User: The target is a DUF4649 family protein from Lactococcus: MMKLIGKLQNGMTFTEEFDGVNDFLALQQSDYNAIADEIEVVEVKIADEVLDFKGNMGQLYYELMK
The starting nanobody, numbered sequentially, is: QVQLVESGGGLVQAGGSLRLSCVVSGSPSKPNVMGWYRQAPGKQRELVAAINNVGSTLYVDSVKGRFTISKDNAKKTVYLQMNSLKPEDTADYFCNLASVRRGGGDVWGQGTQVTVSS

Computed backbone of the complex, before any changes:
């Protein structure tokens, strides 16, 4: 289980959930369905554990690919 | 195609109330964030209130306690309940749908005018 909270430029947040990290990675490899790279990451949980991460969705993708 | 249609604007005396409605047609990408913006003459468009896919809300300070954003998913409608209206609330009010997807973009309604007389 992976849970994301993102933040738009107007300050409002949204929540997305994935079965696992690999499902997030696969989504981000798509052209249209990927979460936009510039969206700020507020919180990431993987297996109920908060990941210590700061950055946007594009940077999160890079971090988790390594 | 996703379209947004606002209604419920009009002329109201200060202290009065109005309820704006925004009906969503089509199949918007999800998750999304919906909101109300307003633009007064000579001013830039500003956020008034927003609501996200899990029901969390955000309000600008000038409307907190007076305005309430809500949604009815079955009716595909977002509401703005405006109480204790003031002349400074006079503006054109726009419904917005913001996609979080790379291929998605914002959708805007054409606006509904709210005029608050003193």
């Amino acid at each position: 289980m992976m849970k994301l909270i993102g933040k738009l430029q107007n300050g409002m947040t949204f929540t997305e959930e994935f079965d696992g990290v690999n499902d997030f990675l696969a989504l981000q490899q798509s052209d249209y369905n990927a979460i936009a790279d510039e969206i700020e990451v507020v919180e990431v949980k993987i297996a109920d554990e908060v990941l210590d991460f700061k950055g946007n969705m594009g940077q999160l993708y890079y971090e988790l690919m390594k | 195609q996703v379209q947004l249609v606002e209604s419920g604007g009009g002329l109201v005396q200060a202290g009065g109330s109005l309820r704006l409605s925004c009906v969503v047609s089509g199949s918007p990408s999800k998750p999304n964030v919906m909101g109300w913006y307003r633009q007064a003459p000579g001013k830039q468009r500003e956020l008034v209130a927003a609501i996200n896919n899990v029901g969390s809300t955000l309000y600008v300070d000038s409307v907190k306690g007076r305005f309430t954003i809500s949604k009815d998913n079955a009716k595909k409608t977002v509401y703005l309940q405006m109480n204790s209206l003031k002349p400074e609330d006079t503006a054109d009010y726009f419904c917005n749908l913001a996609s979080v997807r790379r291929g998605g973009g914002d959708v805007w309604g054409q606006g509904t005018q709210v005029t608050v007389s003193s």

Model: Every structure here is modeled, so each effect on binding is a prediction, not a measurement.

User: Binder N52, in CDR2, contacts target M12 and hydrogen-bonds to T13, while CDR3's G103 pairs backbones with target Y32. Should I expect N52T/G103F to boost binding?

Model: No, expect a steep decline. No reliable complex emerges. Threonine may be too short to replace the amide's bonds, or phenylalanine may crowd the loop.

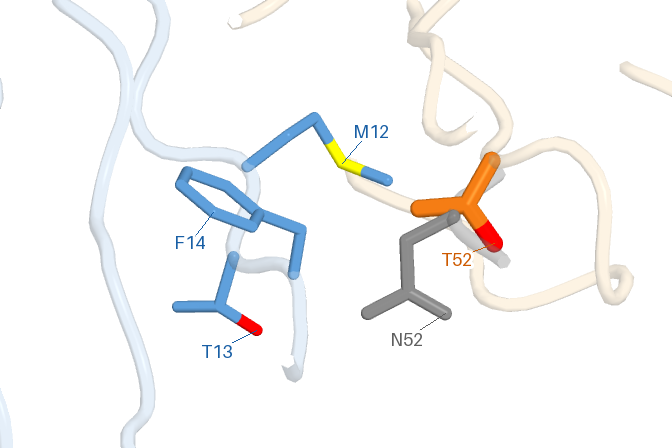
N52T beside target M12, T13 and F14, with the old side chain gray, the new orange and the target blue. Only one of the repeated predictions is pictured each time, with dashes for its possible hydrogen bonds; the text counts only contacts that most of the models share.

User: In CDR2, I51 grazes target M12 and N53 bonds to T15's backbone. CDR3's R102 engages target S30 and A34 and salt-bridges D37. Does I51L/N53Y/R102I attach better?

Model: No, it is predicted to attach far less well, with no settled placement. Isoleucine cannot pair with D37, a plausible cost, though all three substitutions are suspects.

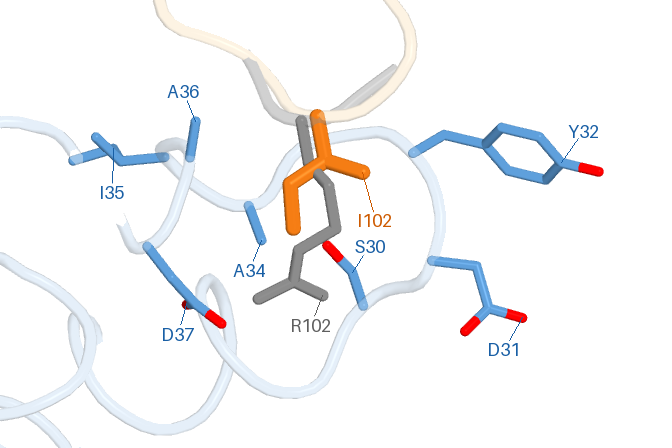
R102I near target S30, A34 and D37.

User: CDR1's V33 rests against target L8 and M12, and CDR2's S56 brushes M12. Does V33Y/S56M bring stronger binding?

Model: No, predicted binding weakens, and the docking is uncertain. Tyrosine may be too large for valine's hydrophobic niche.

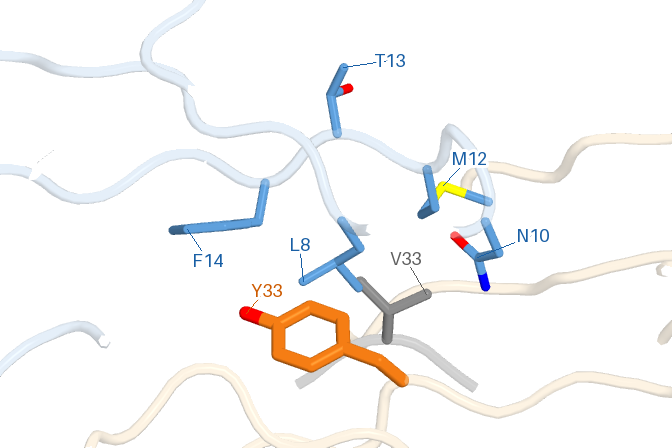
V33Y with target L8, M12 and F14.

User: CDR2's A50 lies against target M12, while CDR3's R101 salt-bridges target E16 and bonds to N33's backbone. Does A50I/R101K hold on as well as the parent?

Model: No, it is expected to hold on much less well. The model finds no convincing arrangement. Lysine keeps the charge, so crowding by isoleucine is a reasonable guess.

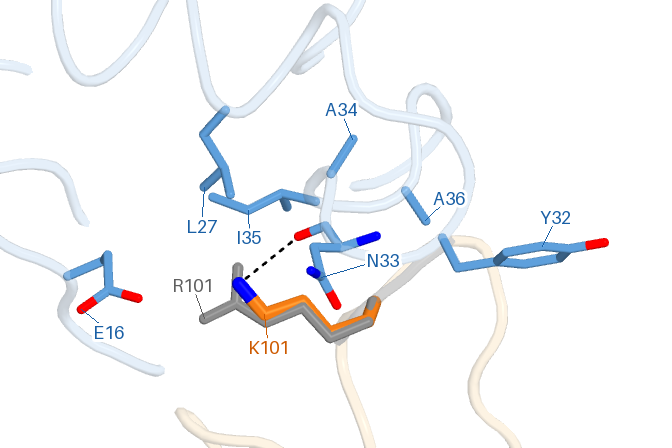
R101K near target E16, Y32 and N33.

User: Could N52V/R101K, replacing the binder's partners for target T13 and E16, give a tighter hold?

Model: No, a far looser hold is predicted, without a dependable pose. Valine has no side-chain hydrogen bonds to offer T13. Both replacements at 52 are also beta-branched, which may fit poorly, but neither comes alone.

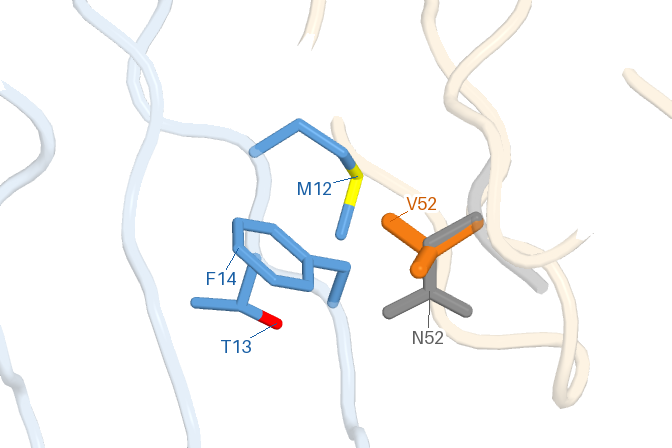
N52V, laid onto the parent's pose, beside target M12, T13 and F14.

User: CDR3's V100 touches target F14 and I39 and pairs backbones with A36. S56 and R101 still meet target M12 and E16. Before I order S56Y/V100Y/R101K, does it hurt binding?

Model: No, it is predicted to be essentially neutral. Y56 leans on target M12, Y100 adds target L8, I35 and a hydrogen bond to E16, and K101 keeps the salt bridge. Lysine is tolerable here, shifting suspicion toward A50I and N52V in the earlier variants.

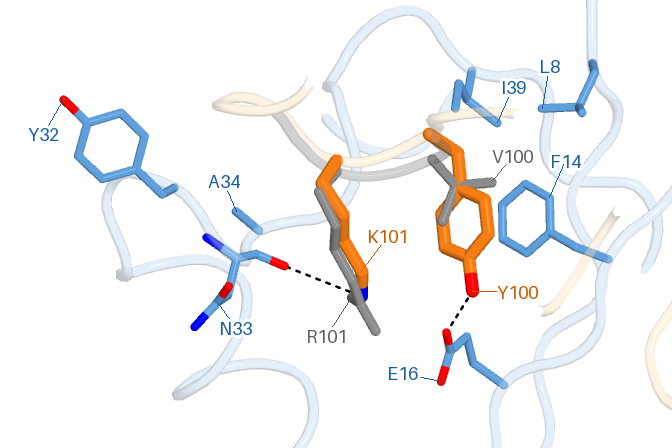
V100Y/R101K among target L8, F14, E16, N33 and I39.

User: CDR1's P31 sits against target F14 and E16, while CDR3's G105 has no regular partner. Should I expect a boost from P31A/G105S?

Model: No, expect no change. A31 retains only target E16, S105 stays free, and framework L47 picks up target N10. The proline's contact with F14 seems dispensable.

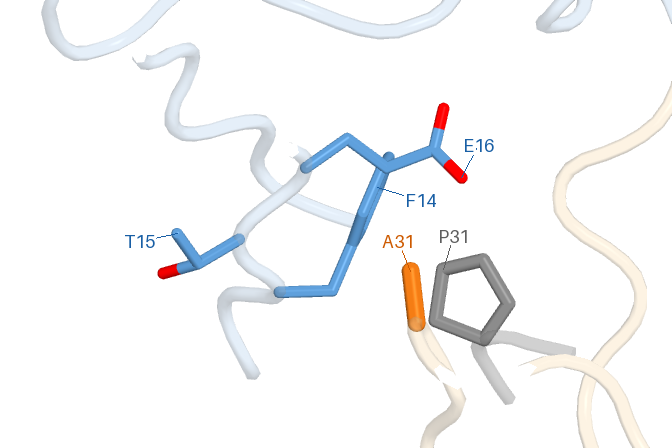
P31A beside target F14, T15 and E16.

User: With binder S56 skimming target M12 and V100 against F14 and I39, does S56D/V100I attach better?

Model: Yes, it is predicted to attach better and becomes the parent. I100 keeps valine's contacts and reaches target L8, while D56 only skims M12 and T13. The extra carbon probably fills the hydrophobic patch more fully, though aspartate may contribute.

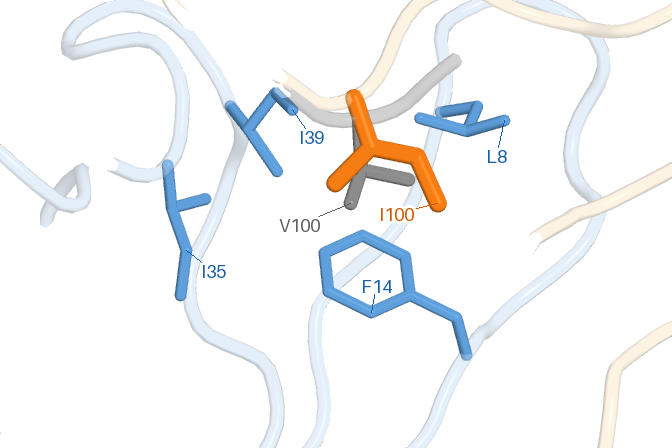
V100I among target L8, F14, I35 and I39.

User: Binder P31 now touches target T15 and E16, and I100 covers L8, F14 and I39. Does P31A/I100R bring stronger binding?

Model: No, computed binding weakens. A31 keeps just target E16, and R100 salt-bridges E16 but gives up L8 and I39. Since P31A appeared in a neutral variant, lost hydrophobic packing at 100 is the likelier cause.

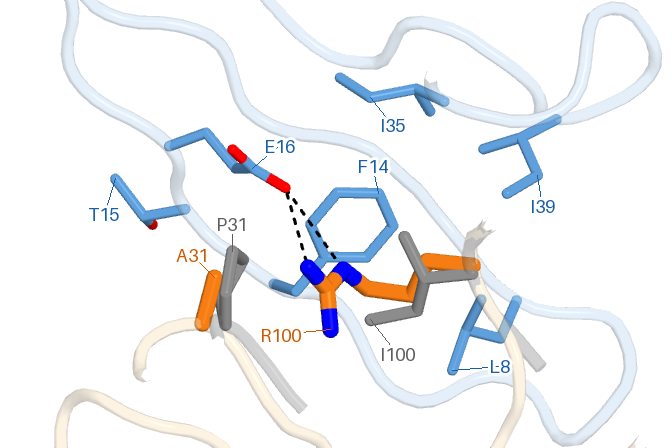
I100R/P31A near target L8, F14, E16 and I39.

User: CDR1's K30 only grazes target E16, and binder G105 has no lasting contact. Does K30D/G105S hold on as well?

Model: Yes, and the model has it holding on better, so both substitutions carry forward. Neither new residue steadily touches the target. Binder I100 gains target E16, while P31 lets go of T15 and E16. These contacts leave the gain unexplained.

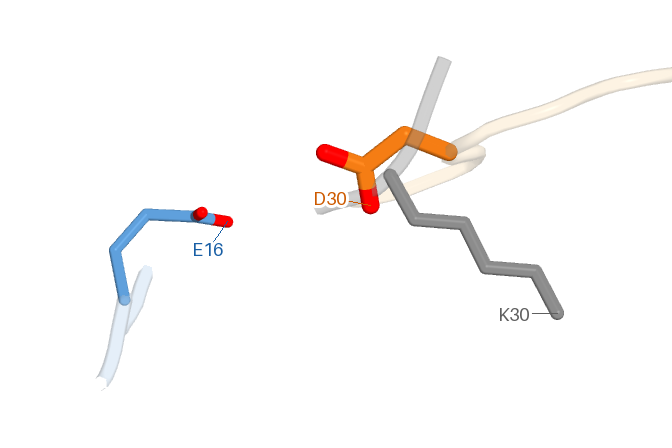
K30D with target E16.

User: CDR1's N32 brushes target E16, N53 bonds to target T15's backbone, and CDR3's S99 has no partner. Could N32L/N53L/S99D tighten the hold?

Model: Yes, a tighter hold is predicted, making this the parent. L32 skims target T15 and E16, while L53 and D99 make no steady contact. Binder G103 regains its backbone bond to target Y32, though N52 and R101 each lose a hydrogen bond. The effect may be indirect, through loop shape, and N53's bond appears expendable.

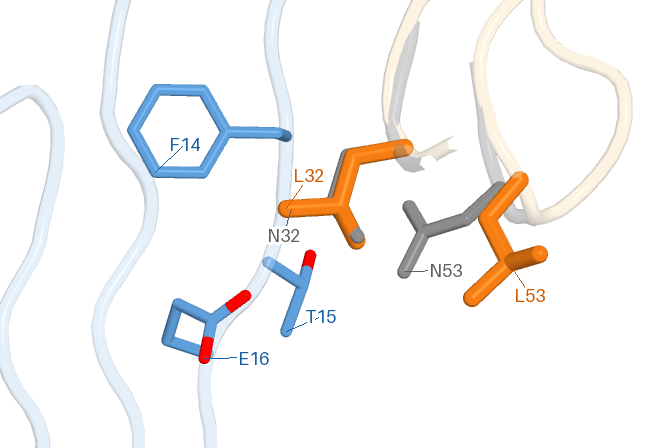
N53L/N32L beside target F14, T15 and E16.

User: Binder A50 presses on target M12, and I51 just reaches it. Before I order A50P/I51Y, does it hurt?

Model: Yes, predicted binding suffers badly. P50 still meets target M12, but Y51 loses touch, and binder V33, N52 and L58 lose target L8, M12 and G11 respectively. Proline or the bulky ring may distort the strand supporting CDR2.

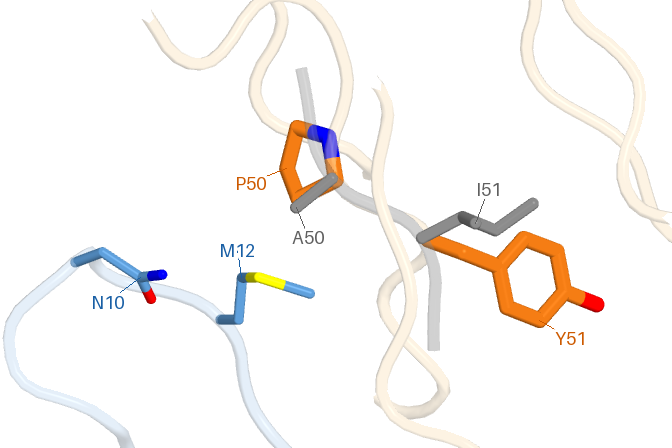
A50P/I51Y near target N10 and M12.

User: Binder R102 bonds to the backbones of target Q28, S30 and A34 and pairs with D37. G103 bonds to target Y32, which G104 grazes. Should I expect R102K/G103A/G104P to boost binding?

Model: No, expect a large decline. K102 keeps target A34 and D37 but loses Q28 and S30, A103 loses the Y32 bond, and P104 makes no stable contact. The loop probably needs arginine's multiple hydrogen-bond donors, glycine's flexibility, or both.

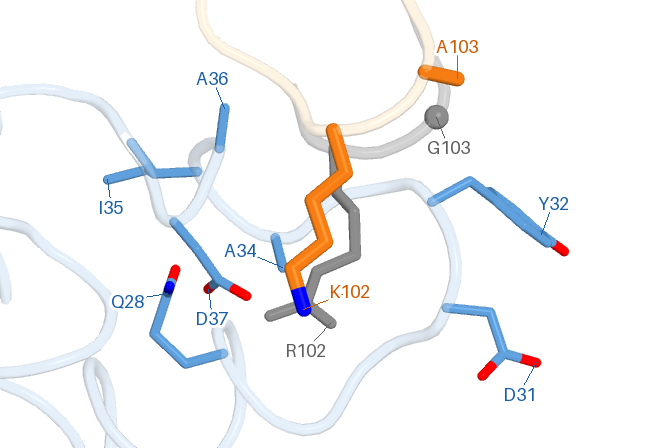
R102K/G103A near target Q28, Y32, A34 and D37.

User: Binder D56 skims target M12 and T13, and I100 contacts F14, E16 and I39. Does D56N/I100V attach better?

Model: No, it is modeled as attaching less well. N56 brushes only target M12, and V100 loses E16. This fits the earlier gain at these positions, again without separating the two.

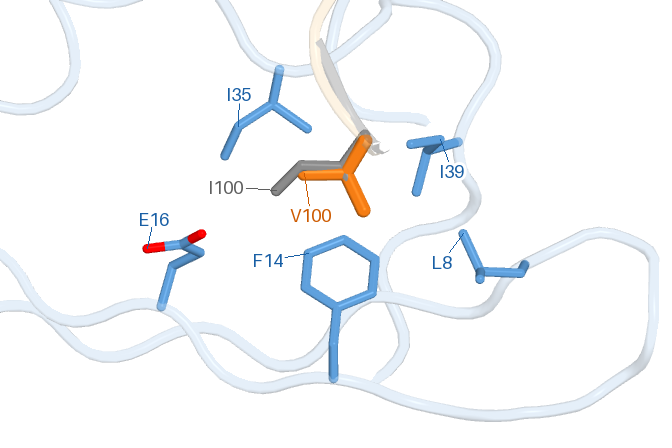
I100V among target F14, E16 and I39.

User: CDR2's L58 lies over target G11 and M12, and I51 lightly meets M12. Does I51D/L58Y bring stronger binding?

Model: No, predicted binding weakens sharply, and no trustworthy complex forms. Position 51 usually faces a nanobody's core, where aspartate would be costly, and tyrosine may fit poorly at 58.

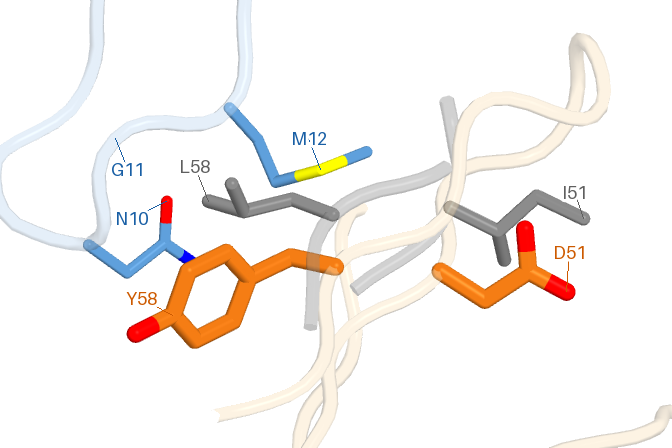
L58Y/I51D near target N10, G11 and M12.

User: Binder V33 nestles against target L8 and M12, and G103 bonds to Y32. Does V33M/G103A hold on as well?

Model: No, its predicted hold is much poorer. M33 adds target F14, and A103 keeps the Y32 bond while also resting against that residue. The contacts don't explain the drop, though either larger side chain could strain a snug fit.

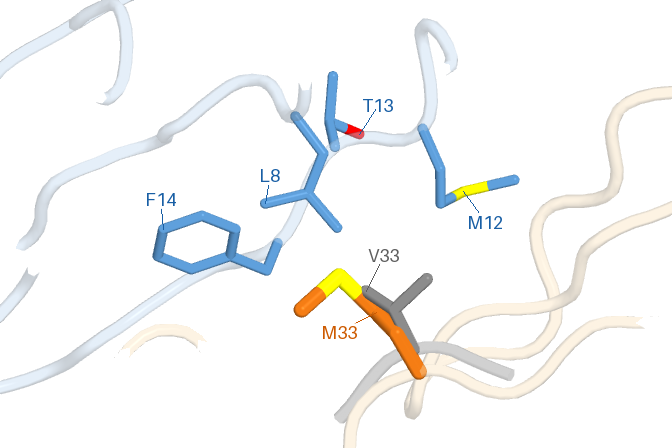
V33M with target L8, M12 and F14.

User: Binder V33 touches target L8 and M12, while I51 and D56 sit at M12's edge. Could V33F/I51M/D56M tighten the hold?

Model: No, expect a far looser hold, with no clear binding mode. Every enlargement at 33 accompanies a decline, suggesting limited room, although other substitutions always come along.

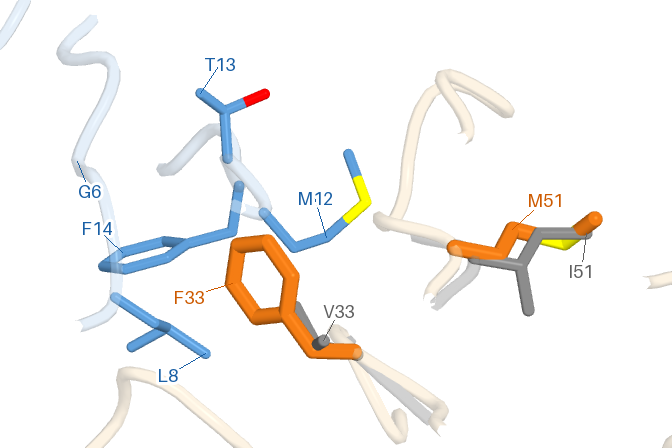
V33F/I51M, laid onto the parent's pose, near target L8, M12 and F14.

User: Binder L32 skims target T15 and E16, and I100 meets F14, E16 and I39. Before I order L32K/I100V, does it hurt?

Model: Yes, predicted binding suffers greatly. K32 gains target F14 and a salt bridge to E16, while V100 loses E16. As with R100, a new charge pair may not repay reduced hydrophobic packing.

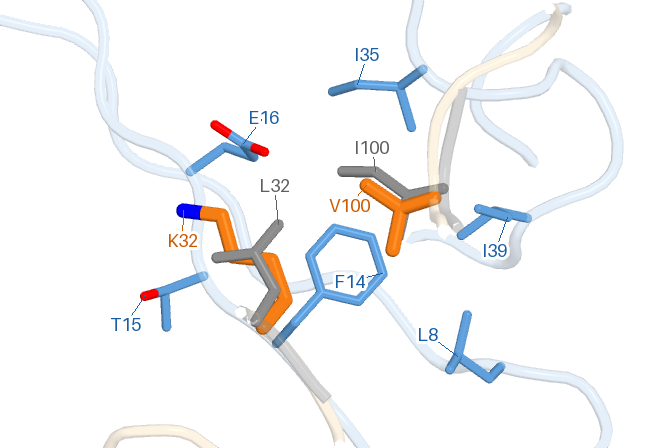
I100V/L32K near target F14, T15, E16 and I39.

User: Binder L58 covers target G11 and M12, and I100 spans F14, E16 and I39. Should I expect a boost from L58M/I100V?

Model: No, expect a marked decline. M58 adds target N10 and binder L32 reaches F14, but V100 again loses E16. All three I100V variants fall behind, which implicates the shorter side chain, though methionine's flexibility may also cost something.

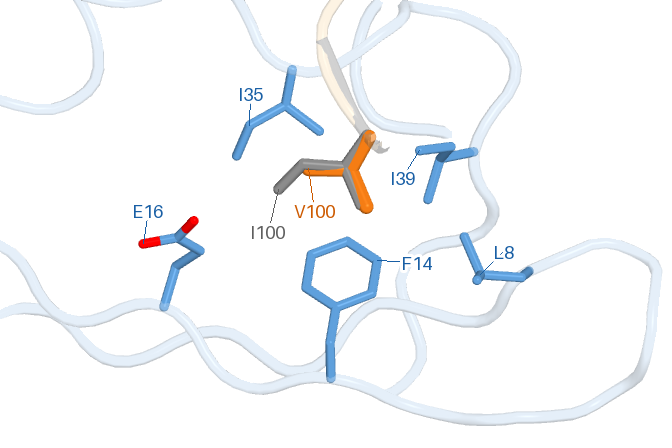
I100V beside target L8, F14, E16 and I39.

User: Which design comes out best?

Model: The one carrying K30D/N32L/N53L/S56D/S99D/V100I/G105S, predicted to bind far better than the start, with a confidently modeled interface: QVQLVESGGGLVQAGGSLRLSCVVSGSPSDPLVMGWYRQAPGKQRELVAAINLVGDTLYVDSVKGRFTISKDNAKKTVYLQMNSLKPEDTADYFCNLADIRRGGSDVWGQGTQVTVSS

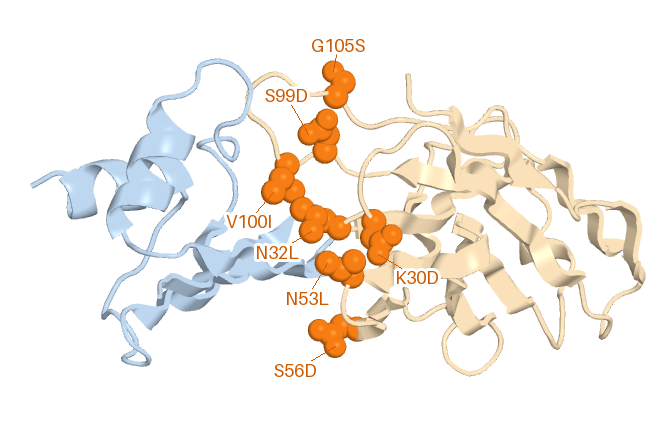
The final complex, target pale blue and binder pale orange, with side chains that differ from the start as orange spheres.

User: What does this target want from a binder?

Model: The predictions favor compact hydrophobic side chains around target L8, G11 and M12, supplied by binder V33, A50 and L58. Beside them, N52's amide bonds to target T13's backbone, and framework Y37 and L47 meet target N10.

In CDR3, they favor isoleucine at 100 against target F14, E16 and I39, arginine at 102 for target Q28, S30 and D37, and glycine at 103. These three also pair backbones with target A36, A34 and Y32 respectively. Binder R101 rests on target Y32 and N33, and lysine seems tolerable there.

The models argue against added bulk at binder 33 and 50, replacing I51, N52 or L58, shortening I100, and altering the R102 to G104 stretch, though this evidence comes from combined substitutions. New salt bridges to target E16 bring no predicted gain, and extra contacts alone are a poor guide to predicted binding.